# Side-chain swaps in a minibinder against a *Marinicauda* STAS/SEC14 domain-containing protein

Target sequence: MGSETKGGMAIDYDDSLDALVAIVSGPRDVEKAKADWVRLFAAFESYDTNKLLLDARLGEFNYELDDWIAFTRELAEPITGTCIALVIRPELRDFGVVARLSAEAGWNQLRFFYEVEEARAWLDTES

Starting minibinder sequence: MSKFLRVYREVLDSGNSELYLYFALILEDLREGESPEDIFEYYSQYMSEDQVTEFIEAAQEEA

The predicted pose of the binder on its target:
């Protein structure tokens, strides 16, 4: 668990996918999530890509349904034309479907997956 | 504006988070291949039949 036991988000660029790869871990409150989104938005421009693999399996989300809806809508409203592969634990399926609805209402594509390999495969076909 | 977006906006404006979730779930169920008839039967336990019909029709447009 080393230095990754505190809440955080690591962002890298995967050249073969032409996608950002972000891994979130630990406790996630809404304010940290907003700050992380600002970092993701800047990274989209820096690497000139519209694709994101967001691995949230290690995240601890203390969000009620209302909060999750508001959060996903706030993230989706200022962006368009992105493809987001969201990797989550299966017990978070309801939150995954909410995120997908919010993203698509904002003209973004989002799919959720339980395995990174499936998420990578989907992003690879969206070039 | 598409029917999907009109229904989406209606649900959002209602402030009813459970309806938001049900709309999202219906859309996903259709994408996974569930029949509209099975979806109607299941979700009519939680919403009015008119509301379920409206959600299914809007989701079919988007799915």
């Amino acid at each position: 668990m080393g230095s990754e036991t505190k809440g955080g988000m690591a962002i890298d660029y995967d050249d073969s996918l032409d996608a950002l790869v972000a891994i979130v871990s630990g406790p996630r409150d809404v304010e940290k999530a907003k700050a992380d989104w600002v970092r993701l938005f800047a990274a989209f421009e820096s690497y000139d890509t519209n694709k994101l693999l967001l691995d949230a399996r290690l995240g601890e989300f203390n969000y009620e349904l209302d909060d999750w809806i508001a959060f996903t809508r706030e993230l989706a409203e200022p962006i368009t034309g992105t493809c987001i592969a969201l990797v989550i634990r299966p017990e978070l399926r309801d939150f995954g479907v909410v995120a997908r609805l919010s993203a698509e209402a904002g003209w973004n594509q989002l799919r959720f997956f339980y395995e990174v390999e499936e998420a990578r495969a989907w992003l690879d076909t969206e070039s | 504006m598409s029917k999907f977006l009109r229904v989406y906006r209606e649900v959002l404006d209602s402030g009813n988070s459970e309806l938001y979730l049900y709309f999202a779930l219906i859309l996903e169920d259709l994408r996974e291949g569930e029949s509209p008839e099975d979806i109607f039967e299941y979700y009519s336990q939680y919403m009015s039949e008119d509301q379920v019909t409206e959600f299914i029709e809007a989701a079919q447009e988007e799915a």

All structures and changes in binding described here were computational predictions, not laboratory measurements.

## Trial 1: L21E

The starting design served as the first parent sequence. Its L21, in helix 2, lay against target L65 and D94. The L21E variant's predicted grip on the target was far looser, and no reliable complex emerged. Glutamate probably failed because it put a negative charge beside D94 and removed a nonpolar partner for L65.

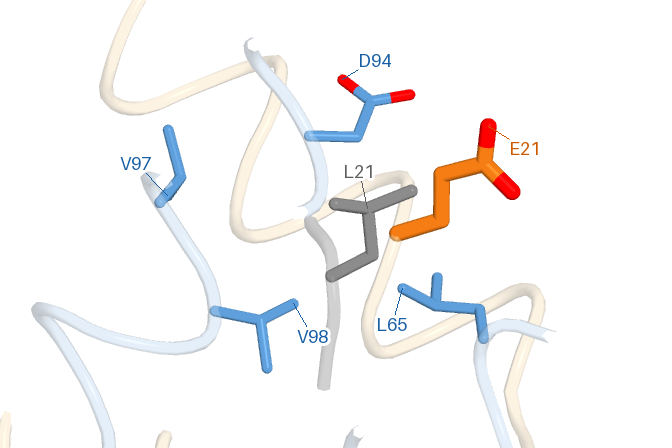
L21E near target L65, D94, V97 and V98, with the old side chain in gray, the new one in orange and target residues in blue. Throughout, dashed lines are the polar contacts of just the one model drawn; the description keeps to bonds found in a majority of the models.

## Trial 2: E18K

Binder E18, also in helix 2, only grazed target L65. The swap E18K had no appreciable consequence for predicted complex formation and was not retained. Lysine made the same marginal contact, suggesting that this position was too peripheral for its charge to matter.

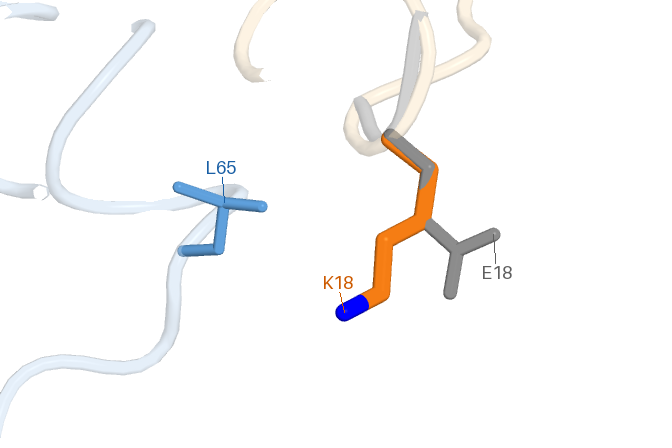
E18K beside target L65.

## Trial 3: Y8W, E28T and E32I

In helix 1, binder Y8 hydrogen-bonded to target R73 and rested on L101 and A105. In helix 2, binder E28 touched target V97 and F112 and paired with R100, while binder E32 paired with target R93. Applied to the parent sequence, Y8W, E28T and E32I strongly disfavored predicted binding. The complex could not be modelled with confidence. Added bulk at position 8 or the removal of two salt bridges could have been responsible.

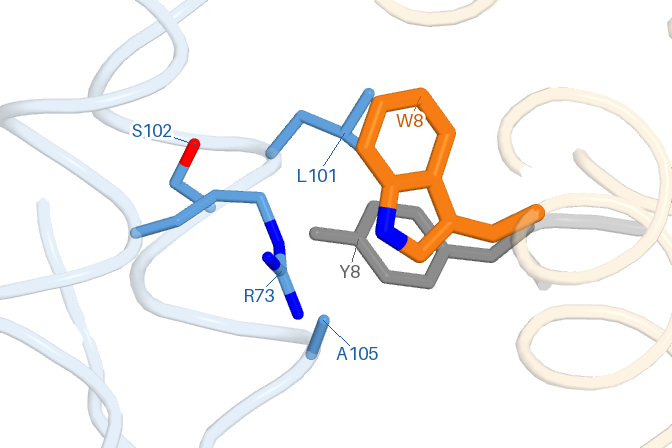
Y8W, with the variant laid onto the parent's pose, near target R73, L101, S102 and A105.

## Trial 4: A24N

Binder A24 sat in helix 2 against target V97 and L101. Compared with the parent sequence, the binder carrying A24N showed a large loss of predicted affinity and had no dependable placement. Asparagine was probably too large and too polar for a site where a methyl group met two hydrophobic side chains.

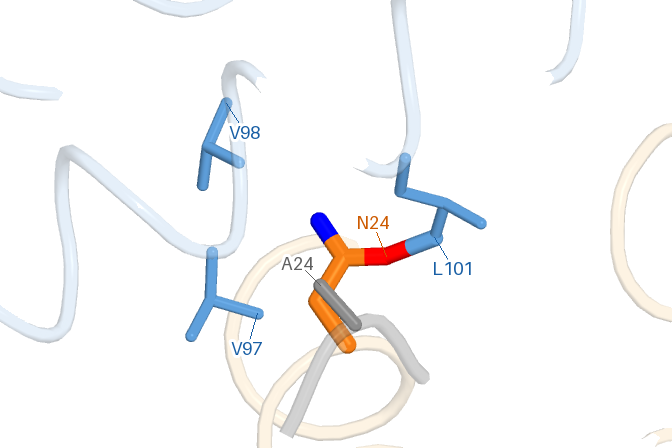
A24N among target V97, V98 and L101.

## Trial 5: Y8F, F23L and E32A

These swaps removed the binder Y8 hydroxyl that bonded to target R73, the binder F23 ring that lay on target L101, and the binder E32 charge that paired with target R93. Following them, the complex showed severely impaired binding in the prediction. No trustworthy pose remained. Several modest losses may have added up, but their shares could not be separated.

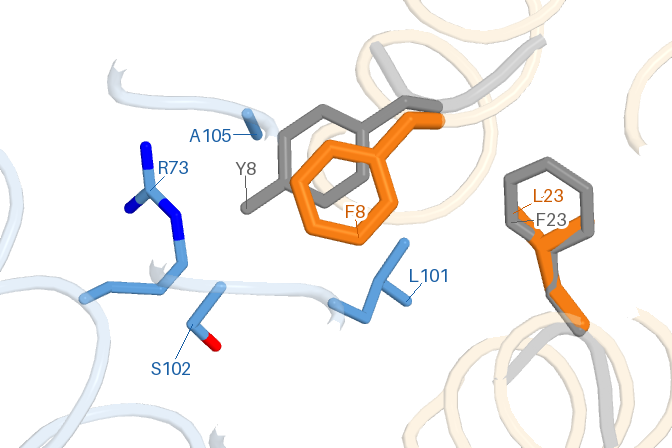
Y8F and F23L, laid onto the parent's pose, near target R73, L101, S102 and A105.

## Trial 6: S17Y, E28Q and E32D

Binder S17, in helix 2, touched target L65 and hydrogen-bonded to D66, while binder E28 and E32 formed salt bridges with target R100 and R93. The computed grip of the variant combining S17Y, E28Q and E32D was much looser, and its pose was uncertain. Crowding by tyrosine in a space suited to serine was one plausible cause, although both salt-bridging residues had also changed.

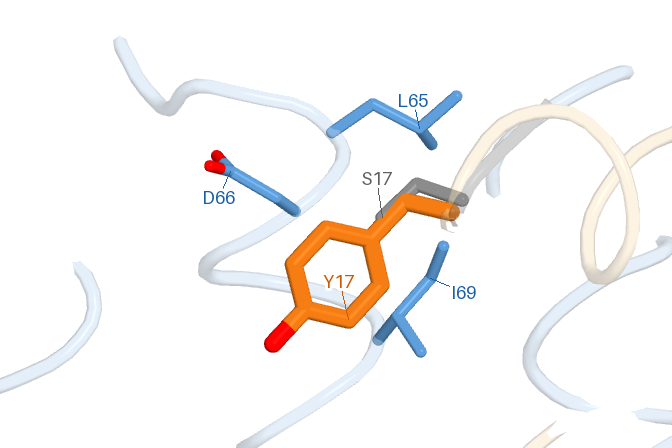
S17Y beside target L65, D66 and I69.

## Trial 7: F23G

The ring of binder F23 extended from helix 2 onto target L101. For predicted complex formation, the consequence of F23G was a large loss, with no credible bound arrangement. Glycine offered no side chain to cover L101 and, being flexible, may also have destabilized the binder's main contact helix.

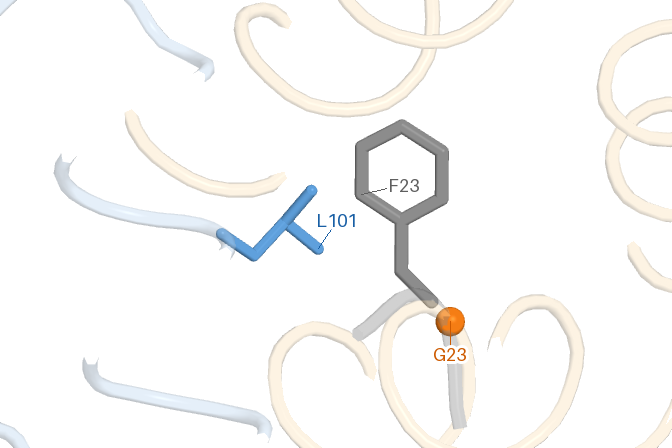
F23G beside target L101.

## Trial 8: L21A, F23Y and E28K

All three swaps fell in helix 2, where binder L21 met target L65 and D94, binder F23 met target L101, and binder E28 paired with target R100. Applied together, they were predicted to disfavor binding strongly, and the binder's position was unresolved. Alanine would have covered less of L65, tyrosine added a polar group near L101, and lysine would have faced a like charge in R100. Any of these could have contributed.

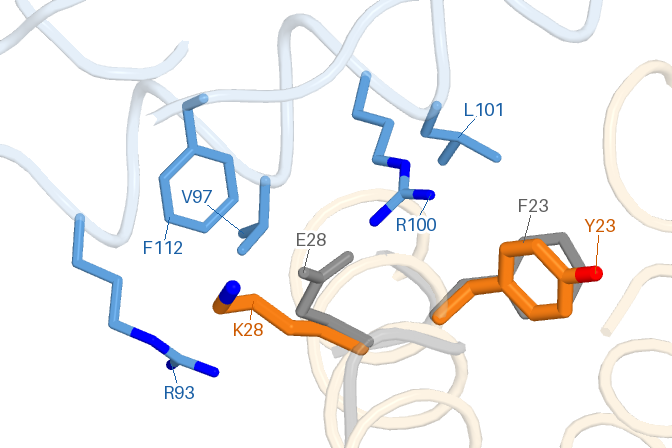
E28K and F23Y, laid onto the parent's pose, near target R93, V97, R100, L101 and F112.

## Trial 9: E62R

Binder E62, in helix 4, lay close to the like charge of target loop residue E104. Relative to the parent sequence, the binder carrying E62R showed a gain in predicted affinity. R62 formed a salt bridge with E104, and binder F4 also came to rest on that residue. Turning repulsion into attraction was the likely explanation. This variant became the parent sequence.

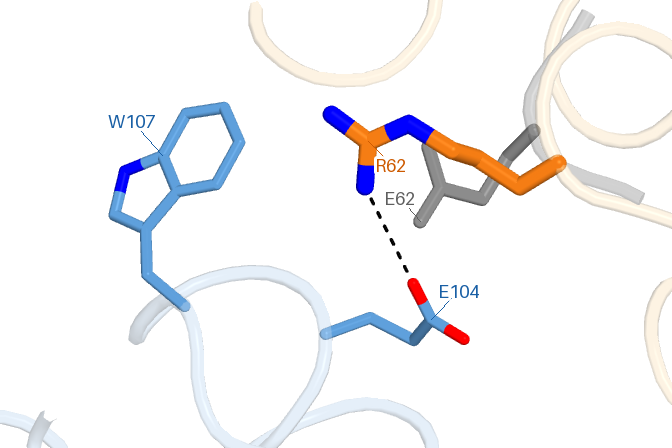
E62R near target E104 and W107.

## Trial 10: L12P, L21K and F23L

Binder L12, in helix 1, leaned on target R73. Binder L21 contacted target L65 and D94, and binder F23 contacted target L101. Following L12P, L21K and F23L, modelled binding was greatly impaired, and no reliable complex was found. Proline may have distorted helix 1, while the other swaps altered hydrophobic contacts. Although lysine complemented D94 in charge, its own effect was not isolated.

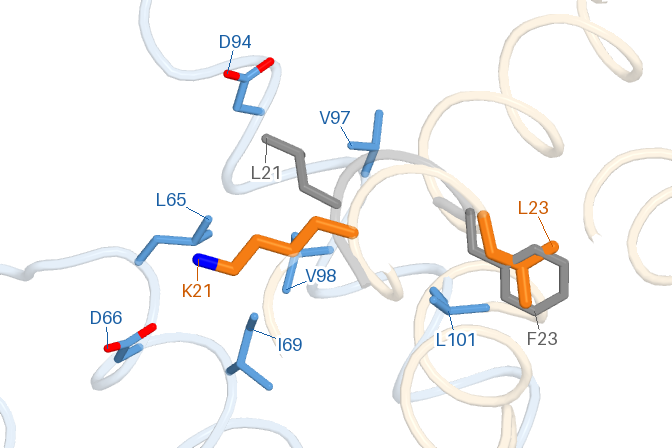
L21K and F23L, laid onto the parent's pose, near target L65, D94, V97, V98 and L101.

## Trial 11: L5A, S17D and Y20N

Binder L5, in helix 1, touched target A105, and binder S17 bonded to target D66. Binder Y20 reached from helix 2 across target I69, V98 and L101 and hydrogen-bonded to S102. With L5A, S17D and Y20N, the expected grip was far looser, and the binder had no convincing placement. Lost nonpolar surface, particularly the tyrosine ring, and an aspartate facing D66 were both plausible causes.

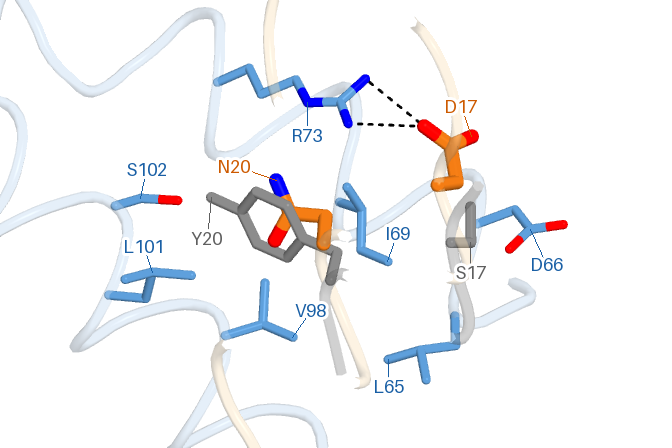
Y20N and S17D near target L65, D66, I69, V98, L101 and S102.

## Trial 12: Y8K, L25K and Y46K

In the current parent sequence, Y8 rested on target L101 and A105, and L25 on target V97. Binder Y46, in helix 3, made no lasting target contact. The consequence of Y8K, L25K and Y46K for predicted complex formation was a gain, and this variant became the parent sequence.

Binder K8 lay against target L101 and S102 and hydrogen-bonded to the backbone of L101, S102 and E104. Binder K25 formed a salt bridge with target D94, and binder Y20 gained a bond to the target S102 backbone. K46 stayed clear of the target. The K8 amine plausibly suited the carbonyl oxygens exposed where the target helix ended, but no swap could be credited alone.

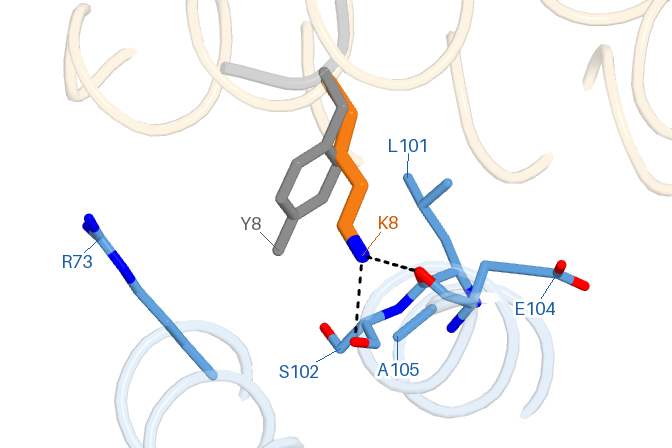
Y8K near target R73, L101, S102, E104 and A105.

## Trial 13: K25I

The newly introduced binder K25 paired with target D94. Applied to the parent sequence, K25I was essentially binding-neutral in the prediction, and lysine was kept. Isoleucine only brushed target R93, D94 and V97. The salt bridge therefore appeared dispensable, which pointed indirectly to K8 as the more likely source of the preceding gain.

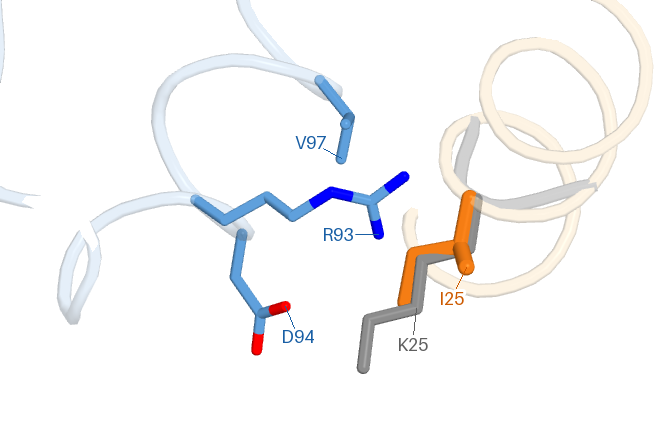
K25I near target R93, D94 and V97.

## Trial 14: R31H

Binder R31, in helix 2, lay against target R100 despite their like charges and formed a salt bridge with target E104. In comparison with the parent sequence, the binder carrying R31H showed a loss of computed affinity. Histidine still touched R100 but no longer paired with E104. That attraction had apparently outweighed the cost of two neighboring arginines.

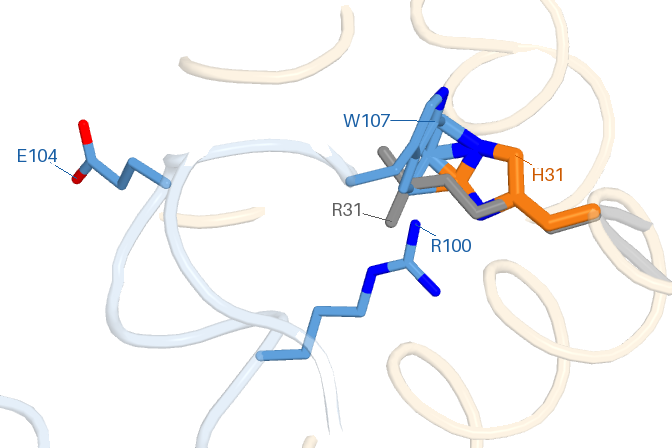
R31H near target R100, E104 and W107.

## Trial 15: E28Q

Binder E28 lay across target V97 and F112 and formed a salt bridge with R100. Following E28Q, the complex showed nearly unchanged predicted binding, and glutamate was retained. Glutamine preserved both nonpolar contacts and hydrogen-bonded to R100, suggesting that length and polarity sufficed without a charge. This also made E28Q a less likely culprit in trial 6, although the parent sequence had since changed.

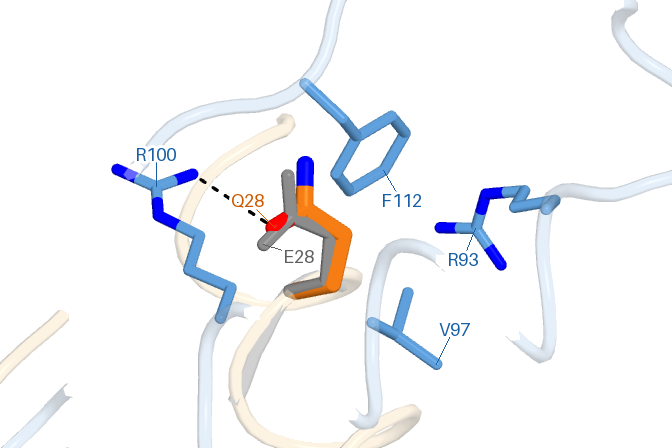
E28Q among target R93, V97, R100 and F112.

## Trial 16: F23W, D29W and R31H

Along helix 2, binder F23 covered target L101, while binder D29 and R31 paired with target R93 and E104, respectively. The variant bearing F23W, D29W and R31H had a much looser predicted grip. W23 still contacted L101, but W29 scarcely reached R93, and H31 touched and hydrogen-bonded to R100 without bridging to E104. Binder K8 also lost its bond to the target E104 backbone. The decline exceeded that for R31H alone, so one or both tryptophans probably added to it.

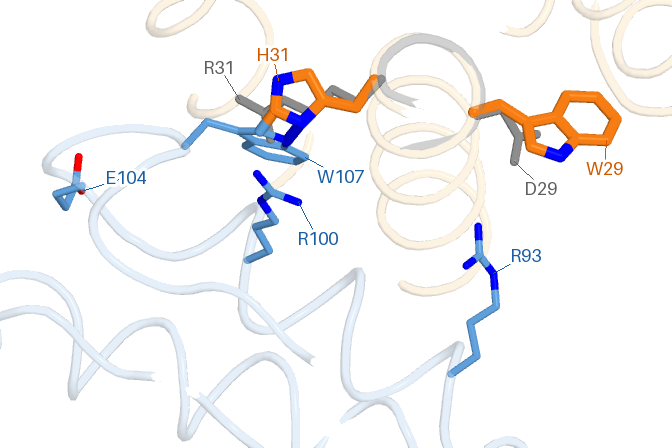
R31H and D29W near target R93, R100, E104 and W107.

## Trial 17: F4I, K8N and L21N

Binder F4, in helix 1, rested on target L101 and E104, next to the backbone bonds made by binder K8. Binder L21 met target L65 and D94. The predicted consequence of F4I, K8N and L21N was a large loss in complex formation, leaving no dependable pose. Asparagine may have been too short to replace lysine and too polar to replace leucine, and the F4 ring was removed at the same time.

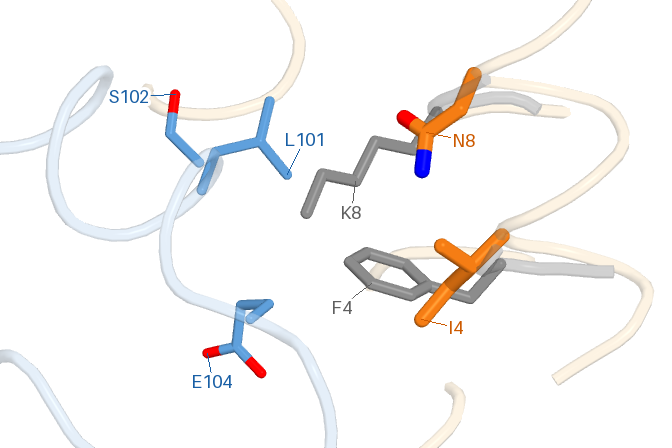
K8N and F4I, laid onto the parent's pose, near target L101, S102 and E104.

## Trial 18: R31E

Binder R31 sat between an opposite charge, target E104, and a like charge, target R100. Applied to the parent sequence, R31E disfavored modelled binding and was not retained. Glutamate formed salt bridges with target R100 and R111, so the new contacts alone did not explain the decline. As with histidine, however, the pairing with E104 was gone, suggesting that this partner mattered more than the arginines.

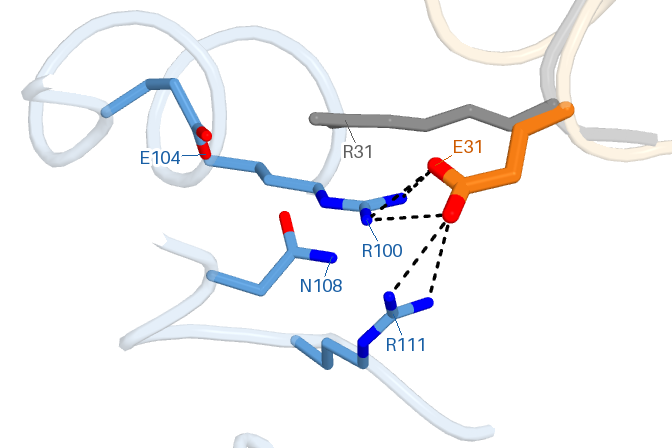
R31E near target R100, E104, N108 and R111.

## The final design and the target's preferences

The best design came from trial 12 and carried Y8K, L25K, Y46K and E62R. It had a confidently modelled interface and better predicted binding than the starting design.

Final sequence: MSKFLRVKREVLDSGNSELYLYFAKILEDLREGESPEDIFEYYSQKMSEDQVTEFIEAAQERA

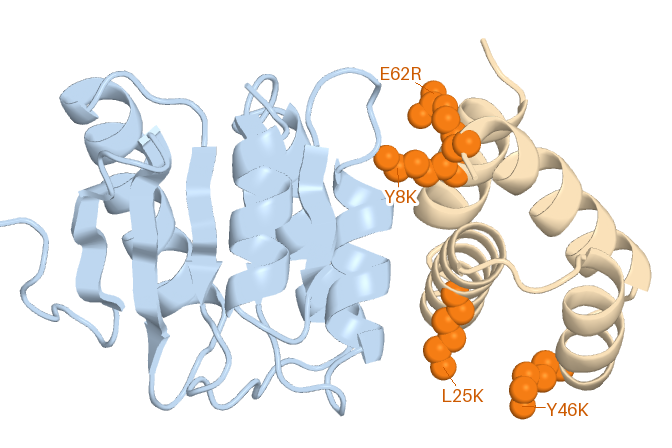
The whole final complex, with the target in pale blue, the binder in pale orange and side chains differing from the start as orange spheres.

The predictions favored a hydrophobic center on binder helix 2, set against target L65, I69, V97, V98 and L101. Single swaps supported a nonpolar L21, a small A24 and a substantial ring at F23. Binder F4, L12, S17 and Y20 extended the interface, although they were changed only in combinations. Binder D29 and E32, which offered negative charges to target R93, were likewise never tested alone.

Around target E104, the predictions favored long, positively charged side chains: arginine at binder positions 31 and 62 and, less certainly, lysine at position 8 to meet the nearby target backbone. Binder positions 18, 25 and 28 were more permissive, accepting lysine, isoleucine and glutamine, respectively. The changes to avoid, on these predictions, were polar or acidic groups in the hydrophobic center, glycine at position 23, and loss of the pairing between binder R31 and target E104, even in exchange for other salt bridges.